The surface we are looking at belongs to a secreted protein from Actinomycetes. It combines strands bearing tyrosines and charged side chains with a neighbouring loop, and our binder, an antibody Fv, covers both.

The target sequence: MRRRRWSAGLSVKRTVTWLAVMVAATATSMAVTAGPSFAYPTTAEATSSAGYGYFNGETQILAIHDSHKDGYGVGIIYYRYDLAHTGPYYAWNREGNGTTTYLYLNMPSGTEIKIYACPEQGGLIIENKCGARVFASVPI

The starting antibody: VH: EVQLQQSGAELVKPGASVKLSCTASGFTDDDDIIHWVKQRPEQGLEWIGRIFPVSGRTRYDPKFQGKATITADTSSNSAYLQVSSLTSEDTAVYYCAREEGDPKPTYYWGQGTSVTVSS VL: DIQMTQTTSSLSASLGDRVTISCRASQDIKKYLNWYQQKPDGTVKLLIYYASKLESGVPSRFSGSGSGTDYSLTISNLEQEDVATYFCQQDYSFPATFGGGTKLEIK

Modelled complex:
Amino acid sequence: MRRRRWSAGLSVKRTVTWLAVMVAATATSMAVTAGPSFAYPTTAEATSSAGYGYFNGETQILAIHDSHKDGYGVGIIYYRYDLAHTGPYYAWNREGNGTTTYLYLNMPSGTEIKIYACPEQGGLIIENKCGARVFASVPI
Amino acid sequence: EVQLQQSGAELVKPGASVKLSCTASGFTDDDDIIHWVKQRPEQGLEWIGRIFPVSGRTRYDPKFQGKATITADTSSNSAYLQVSSLTSEDTAVYYCAREEGDPKPTYYWGQGTSVTVSS
Amino acid sequence: DIQMTQTTSSLSASLGDRVTISCRASQDIKKYLNWYQQKPDGTVKLLIYYASKLESGVPSRFSGSGSGTDYSLTISNLEQEDVATYFCQQDYSFPATFGGGTKLEIK
Repeated sequence: MRRRRWSAGLSVKRTVTWLAVMVAATATSMAVTAGPSFAYPTTAEATSSAGYGYFNGETQILAIHDSHKDGYGVGIIYYRYDLAHTGPYYAWNREGNGTTTYLYLNMPSGTEIKIYACPEQGGLIIENKCGARVFASVPI
Repeated sequence: EVQLQQSGAELVKPGASVKLSCTASGFTDDDDIIHWVKQRPEQGLEWIGRIFPVSGRTRYDPKFQGKATITADTSSNSAYLQVSSLTSEDTAVYYCAREEGDPKPTYYWGQGTSVTVSS
Repeated sequence: DIQMTQTTSSLSASLGDRVTISCRASQDIKKYLNWYQQKPDGTVKLLIYYASKLESGVPSRFSGSGSGTDYSLTISNLEQEDVATYFCQQDYSFPATFGGGTKLEIK
């Protein structure tokens, strides 16, 4: 069972779940067509045996860090939900253990990304060894 | 293979609204997407918009802003298209399509719902 | 909006033939092009995505090619079940627009 991390603003429950729930009409036009939108965290880290991808929604930078020594690089598979063609898109770090590669994605505010980190060898992402997917958002 | 079931044909009067449904086997992932497409014989296919059913987030072709409203209800595994202020231009077959896919998007289409606007 | 043009609206061919259906975009769409098959009963199915990649379960007699603004769908060894209307669609930018369709009949 997958648990979503959104403020418990499922409704106008008395819990502090009011949770930001209805300023949407002032902050985002999308709240008109749906109930309170949920938000993914503005940062997220996708991990694999070879390293990780770290997305910072404030900067829209994807950091790709190689953390192993056995000759594998780290690849990132990502999906952008601000685009008509959502993915897959690919990025790599092949600079060796302990290095980080940065990619600026230039995503509009209020949009989302899904990310996997995977081992990479010879330019080929090893997709059956990817870690768990993570989601992140660009803040409004 | 994923199947989408769309609601039955509608015969409606100008000026009314209609709400069409599209039921899936389940919306279990945040990245499940339902698209709506309009088909008129002489106008071809037009993309109306899409929804992420779990979040409720939508996007529309500007031509359909205010005309079409897309919603979803995960408890009934359904997405909906409401078309308002109906005119003869709204007579069409309306399709829903599910975009699903890791690592690639795959589209599965419903059977279509015929809407006839008759004065 | 990106306009998608299929100049051939209908096409008639014989069983076993090889047919090619063309699609042109009003600007470079970077191979973000899909092909759909709509059977006479209204059933729609994805055939090709990213200009040339075959969707799972689609027979290998279907193929796609093209880049930039010019794309094509080829059906080799035409079968009776291929009677359909074929649509291209760009998903390079919103809104994801469709071509006008090419109706294929077998004589």

All structures and binding effects here come from computation rather than experiment. Numbering runs sequentially along each chain, and I call antibody residues heavy or light.

At the start, heavy-chain aspartates face target K114 and R133, heavy I33 and F52 lie against target Y81, and the light chain meets the target loop from L83 to H85. This design is our first running best.

We begin with light D91S. The aspartate rests against target A84 and H85, hydrogen bonding to H85 through both backbone and side chain. The model says this substitution greatly weakens the interface, and we keep the aspartate. No reliable pose emerges with serine, which may be too short to replace the carboxylate's bond to the histidine.

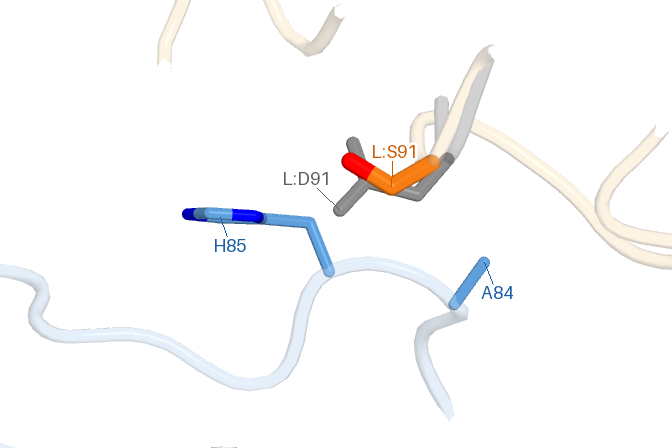
Light D91S beside target A84 and H85, with the old side chain gray, the new one orange and target residues blue. The close-ups each come from a single predicted structure, whose polar contacts are dashed; the text follows the consensus of the predictions, so the two can differ.

Next is heavy G101K, at a glycine that only grazes target Y79 and K114. Introducing lysine is predicted to lower binding, so the glycine stays. The lysine lies against target Y79 and hydrogen bonds to T86, but the antibody shifts. Perhaps a positive charge near target K114 costs more than those contacts return.

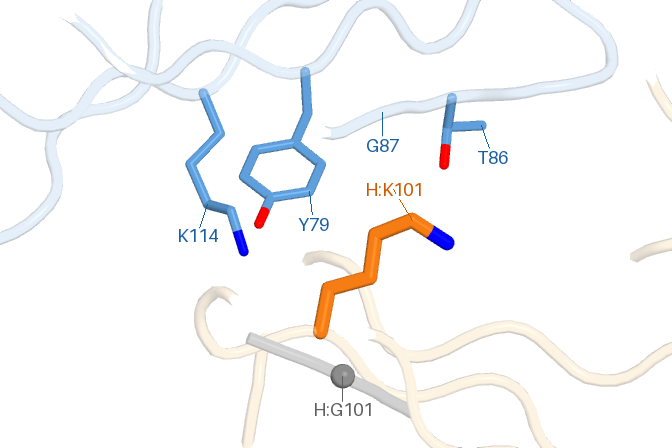
Heavy G101K with target Y79, T86, G87 and K114.

Heavy K104P replaces a lysine in faint contact with target Y79 and P88. My guess from the prediction is that it weakens binding sharply, and we leave it behind. The pose moves, and proline finds no lasting partner. So little contact is lost that I suspect proline's constrained backbone reshapes the heavy CDR3 loop.

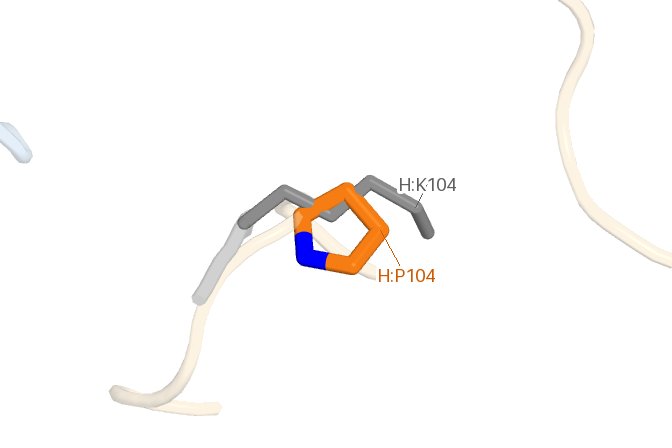
Heavy K104P, with no target residue near enough to draw.

Now we combine heavy I33V/R57K with light F94R. The isoleucine touches target Y81, the arginine forms a salt bridge with target E112, and the phenylalanine covers target L83 and A84. The computed verdict is greatly reduced binding, and none is kept. There is no trustworthy pose to inspect. Putting a charge against the nonpolar loop residues is a plausible cause, but the substitutions cannot be separated.

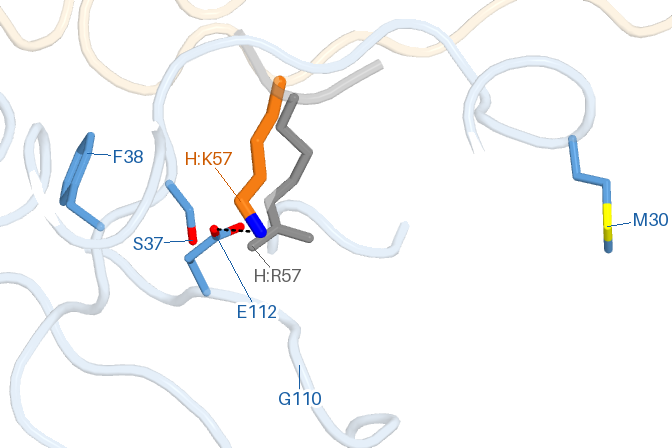
Heavy R57K with target F38, G110 and E112.

Heavy F52Y adds a hydroxyl to the ring lying against target Y81. With this substitution, the complex is expected to form more readily, and it becomes the running best. In an adjusted pose, tyrosine keeps that contact, touches target E112 and hydrogen bonds to target Y40, while heavy V54 meets target F38. The likely benefit is a polar bond added without sacrificing aromatic packing.

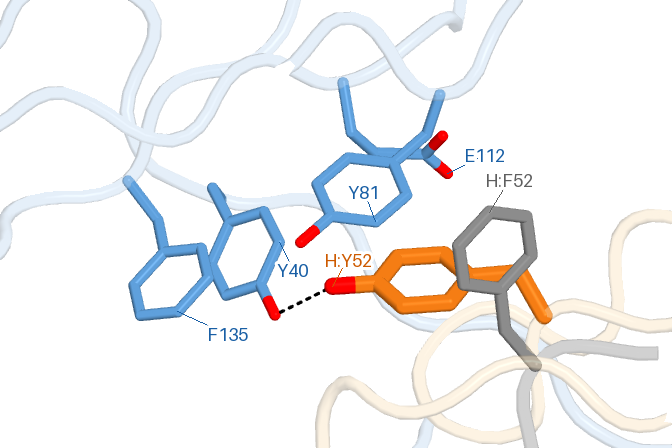
Heavy F52Y among target Y40, Y81, E112 and F135.

On that background, heavy D31E lengthens an aspartate that pairs with target K114 and R133 and touches F135. What it does, basically, is cut predicted binding severely, so aspartate remains. The antibody can no longer be placed with confidence. Since the charge is unchanged, those salt bridges probably depend on a precise reach.

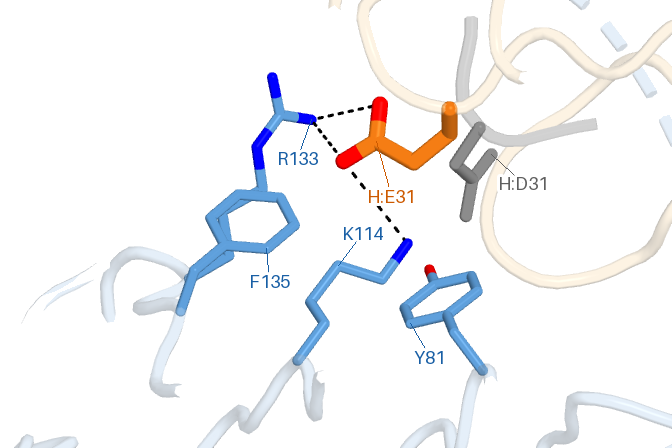
Heavy D31E with target Y81, K114, R133 and F135.

The next step is light Y32H, where tyrosine leans on target H85. The model says the interface becomes much weaker, and we retain tyrosine. No dependable pose is found. A smaller, more polar ring may cover the target histidine poorly.

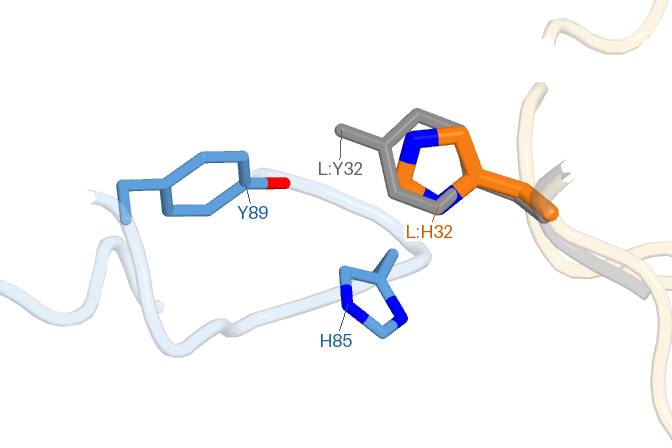
Light Y32H beside target H85 and Y89.

Light K30D reverses the charge of a residue with no persistent target contact. Introducing it is predicted to raise binding, so it joins heavy F52Y in the running best. The aspartate has no regular partner either, although the pose changes and heavy K104 now meets target E127. Local contacts do not explain the gain; longer-range electrostatics might.

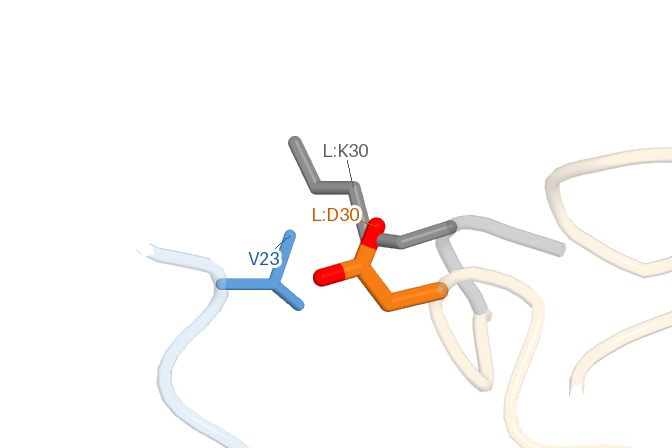
Light K30D with target V23.

Now take heavy T58P/E99W with light Y32F. The threonine has no stable contact, the glutamate hydrogen bonds to target T86, and the tyrosine touches target H85 and Y89. Going by the model, my guess is much weaker binding, and the running best stands. Proline remains unengaged, tryptophan trades the hydrogen bond for packing against target Y79, G87 and P88, and phenylalanine keeps only target H85. As the antibody moves, target K114 swaps heavy D31 for heavy D29, and heavy S55 loses its bond to target E112. Disrupted polar pairing may matter, but no single substitution can be blamed.

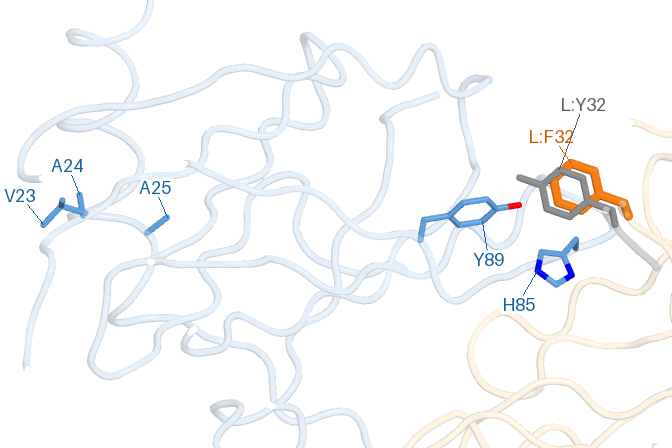
Light Y32F with target H85, Y89 and V23 to A25.

Heavy D29Y replaces an aspartate that lies against target R133 and forms a salt bridge with it. The predicted verdict is roughly unchanged binding, and we stay with aspartate. Tyrosine loses the salt bridge but still rests on the arginine, suggesting that this particular charge is dispensable.

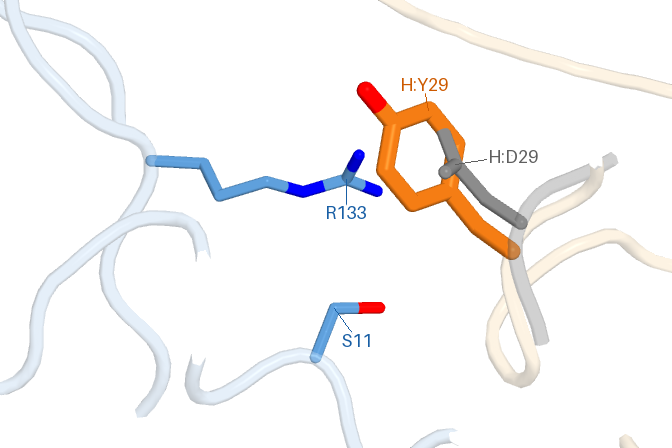
Heavy D29Y with target S11 and R133.

Next come heavy R57T/T58N and light F94S. The arginine touches target T33 and pairs with E112, heavy T58 has no settled partner, and the phenylalanine covers target L83 and A84. If the binder undergoes these changes, its complex is expected to form far less readily, so we drop them. Neither new heavy residue engages the target, and serine only brushes target A84. In the altered pose, heavy Y52 loses its bond to target Y40, and heavy V54 leaves target F38 and Y40. Losing a salt bridge and nonpolar cover together probably accounts for the decline.

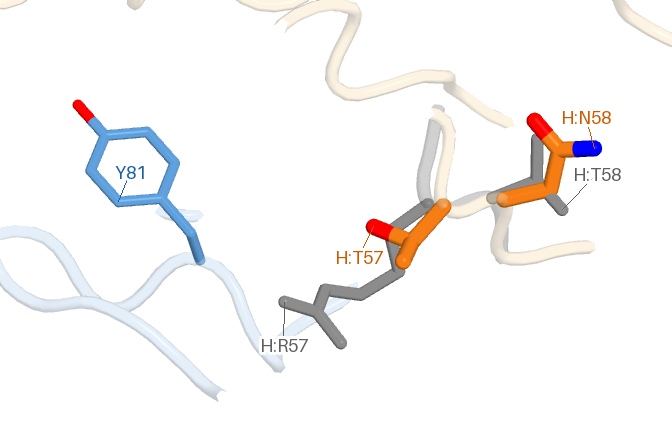
Heavy R57T/T58N near target Y81.

Light F94D changes that same ring over target L83 and A84, this time alone. Basically, it reduces modelled binding drastically, and phenylalanine stays. No convincing pose results. This patch seems to need a hydrophobic partner, which also fits the combinations that put arginine or serine here.

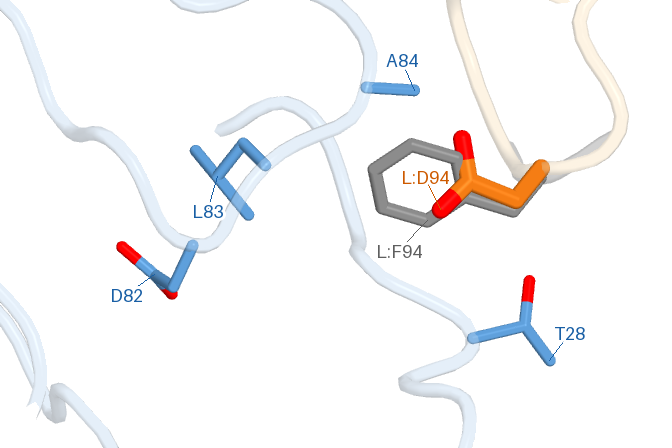
Light F94D beside target D82, L83 and A84.

Consider heavy Y52F/V54G/R57K. The tyrosine bonds to target Y40 and touches Y81 and E112, the valine contacts target F38 and Y40, and the arginine meets target T33 and E112. The model says the interface stays about as strong, so the running best is unchanged. After a shift, phenylalanine lies against target Y40, Y81 and E112, while glycine makes only glancing contact. Lysine keeps the salt bridge to target E112 and bonds to the backbone of G110. Gains may be offsetting losses.

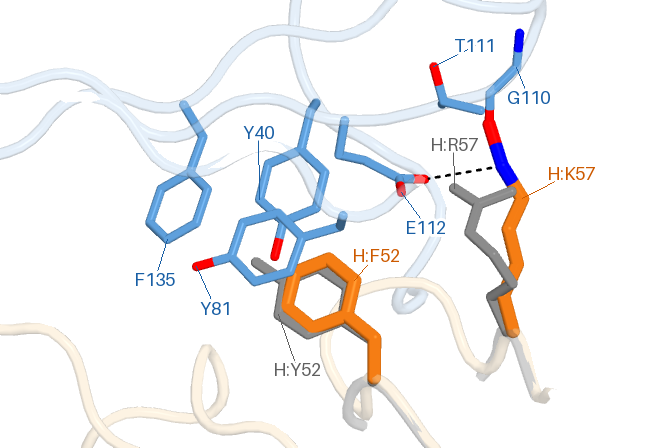
Heavy Y52F/R57K with target Y40, Y81, G110 and E112.

Heavy G101Y alters a glycine whose backbone now hydrogen bonds to target K114 and Y116. Introducing tyrosine is predicted to lower binding, and it is not carried forward. It contacts target Y79, T86, G87 and P88 and keeps the backbone bond to K114. However, the pose changes, the bond to target Y116 goes, and heavy E99 loses target T86. The bulky ring may displace useful interactions.

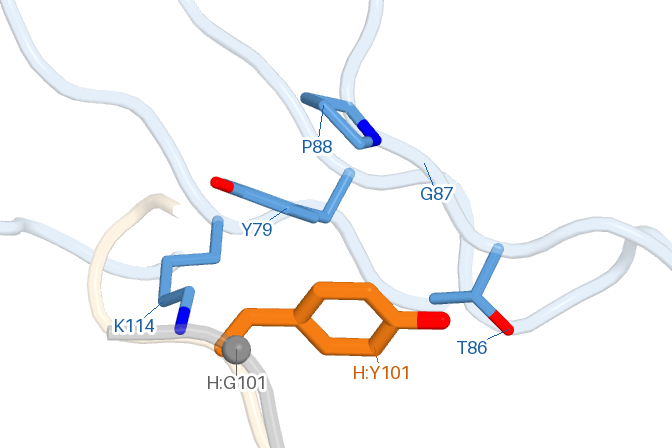
Heavy G101Y with target Y79, T86, G87, P88 and K114.

Now we pair heavy I33L/G101L with light A96W. The isoleucine touches target Y81, the glycine backbone bonds to target K114 and Y116, and the alanine makes no sustained contact. My guess, following the computation, is stronger binding, and this becomes the running best. In a shifted pose, both leucines lie against target Y81 and T86, and heavy L101 also meets target Y79 through packing and a backbone hydrogen bond. Tryptophan bonds to the backbone of target A84, and heavy D102 gains a salt bridge with target R133. Leucine, uncharged and smaller than tyrosine, may suit heavy position 101, but the credit belongs to the group.

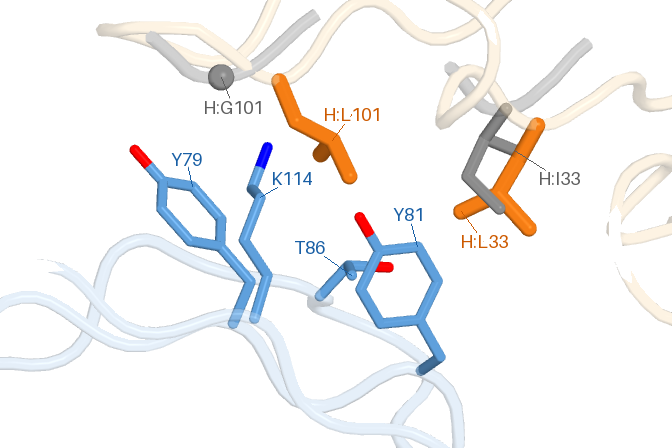
Heavy I33L/G101L with target Y79, Y81, T86 and K114.

The overall best therefore carries heavy I33L/F52Y/G101L and light K30D/A96W. It is predicted to bind far better than the start, with a confidently modelled interface.

Its sequence: VH: EVQLQQSGAELVKPGASVKLSCTASGFTDDDDLIHWVKQRPEQGLEWIGRIYPVSGRTRYDPKFQGKATITADTSSNSAYLQVSSLTSEDTAVYYCAREELDPKPTYYWGQGTSVTVSS VL: DIQMTQTTSSLSASLGDRVTISCRASQDIDKYLNWYQQKPDGTVKLLIYYASKLESGVPSRFSGSGSGTDYSLTISNLEQEDVATYFCQQDYSFPWTFGGGTKLEIK

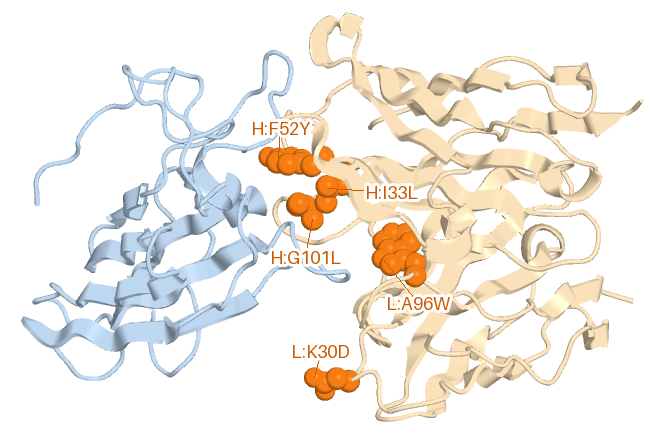
The final complex, with the target pale blue, the binder pale orange and side chains that differ from the start as orange spheres.

So what does this target want? The predictions favor short acidic side chains at heavy 31 and 102, facing target K114 and R133, and a positive charge at heavy 57 for target E112. Around target Y40, Y79 and Y81, they favor an aromatic at heavy 52, preferably tyrosine, and leucines at heavy 33 and 101, supported only in combination with light W96. Along the target loop, they favor light F94 over L83 and A84, light Y32 and D91 at H85, and heavy E99 at T86. Away from direct contact, aspartate is preferred to lysine at light 30.

They argue against lengthening heavy D31, shrinking light D91 or Y32, making light 94 polar, placing proline at heavy 104, or putting lysine or tyrosine at heavy 101. Extra packing appears to help when the surrounding polar pairs can still form.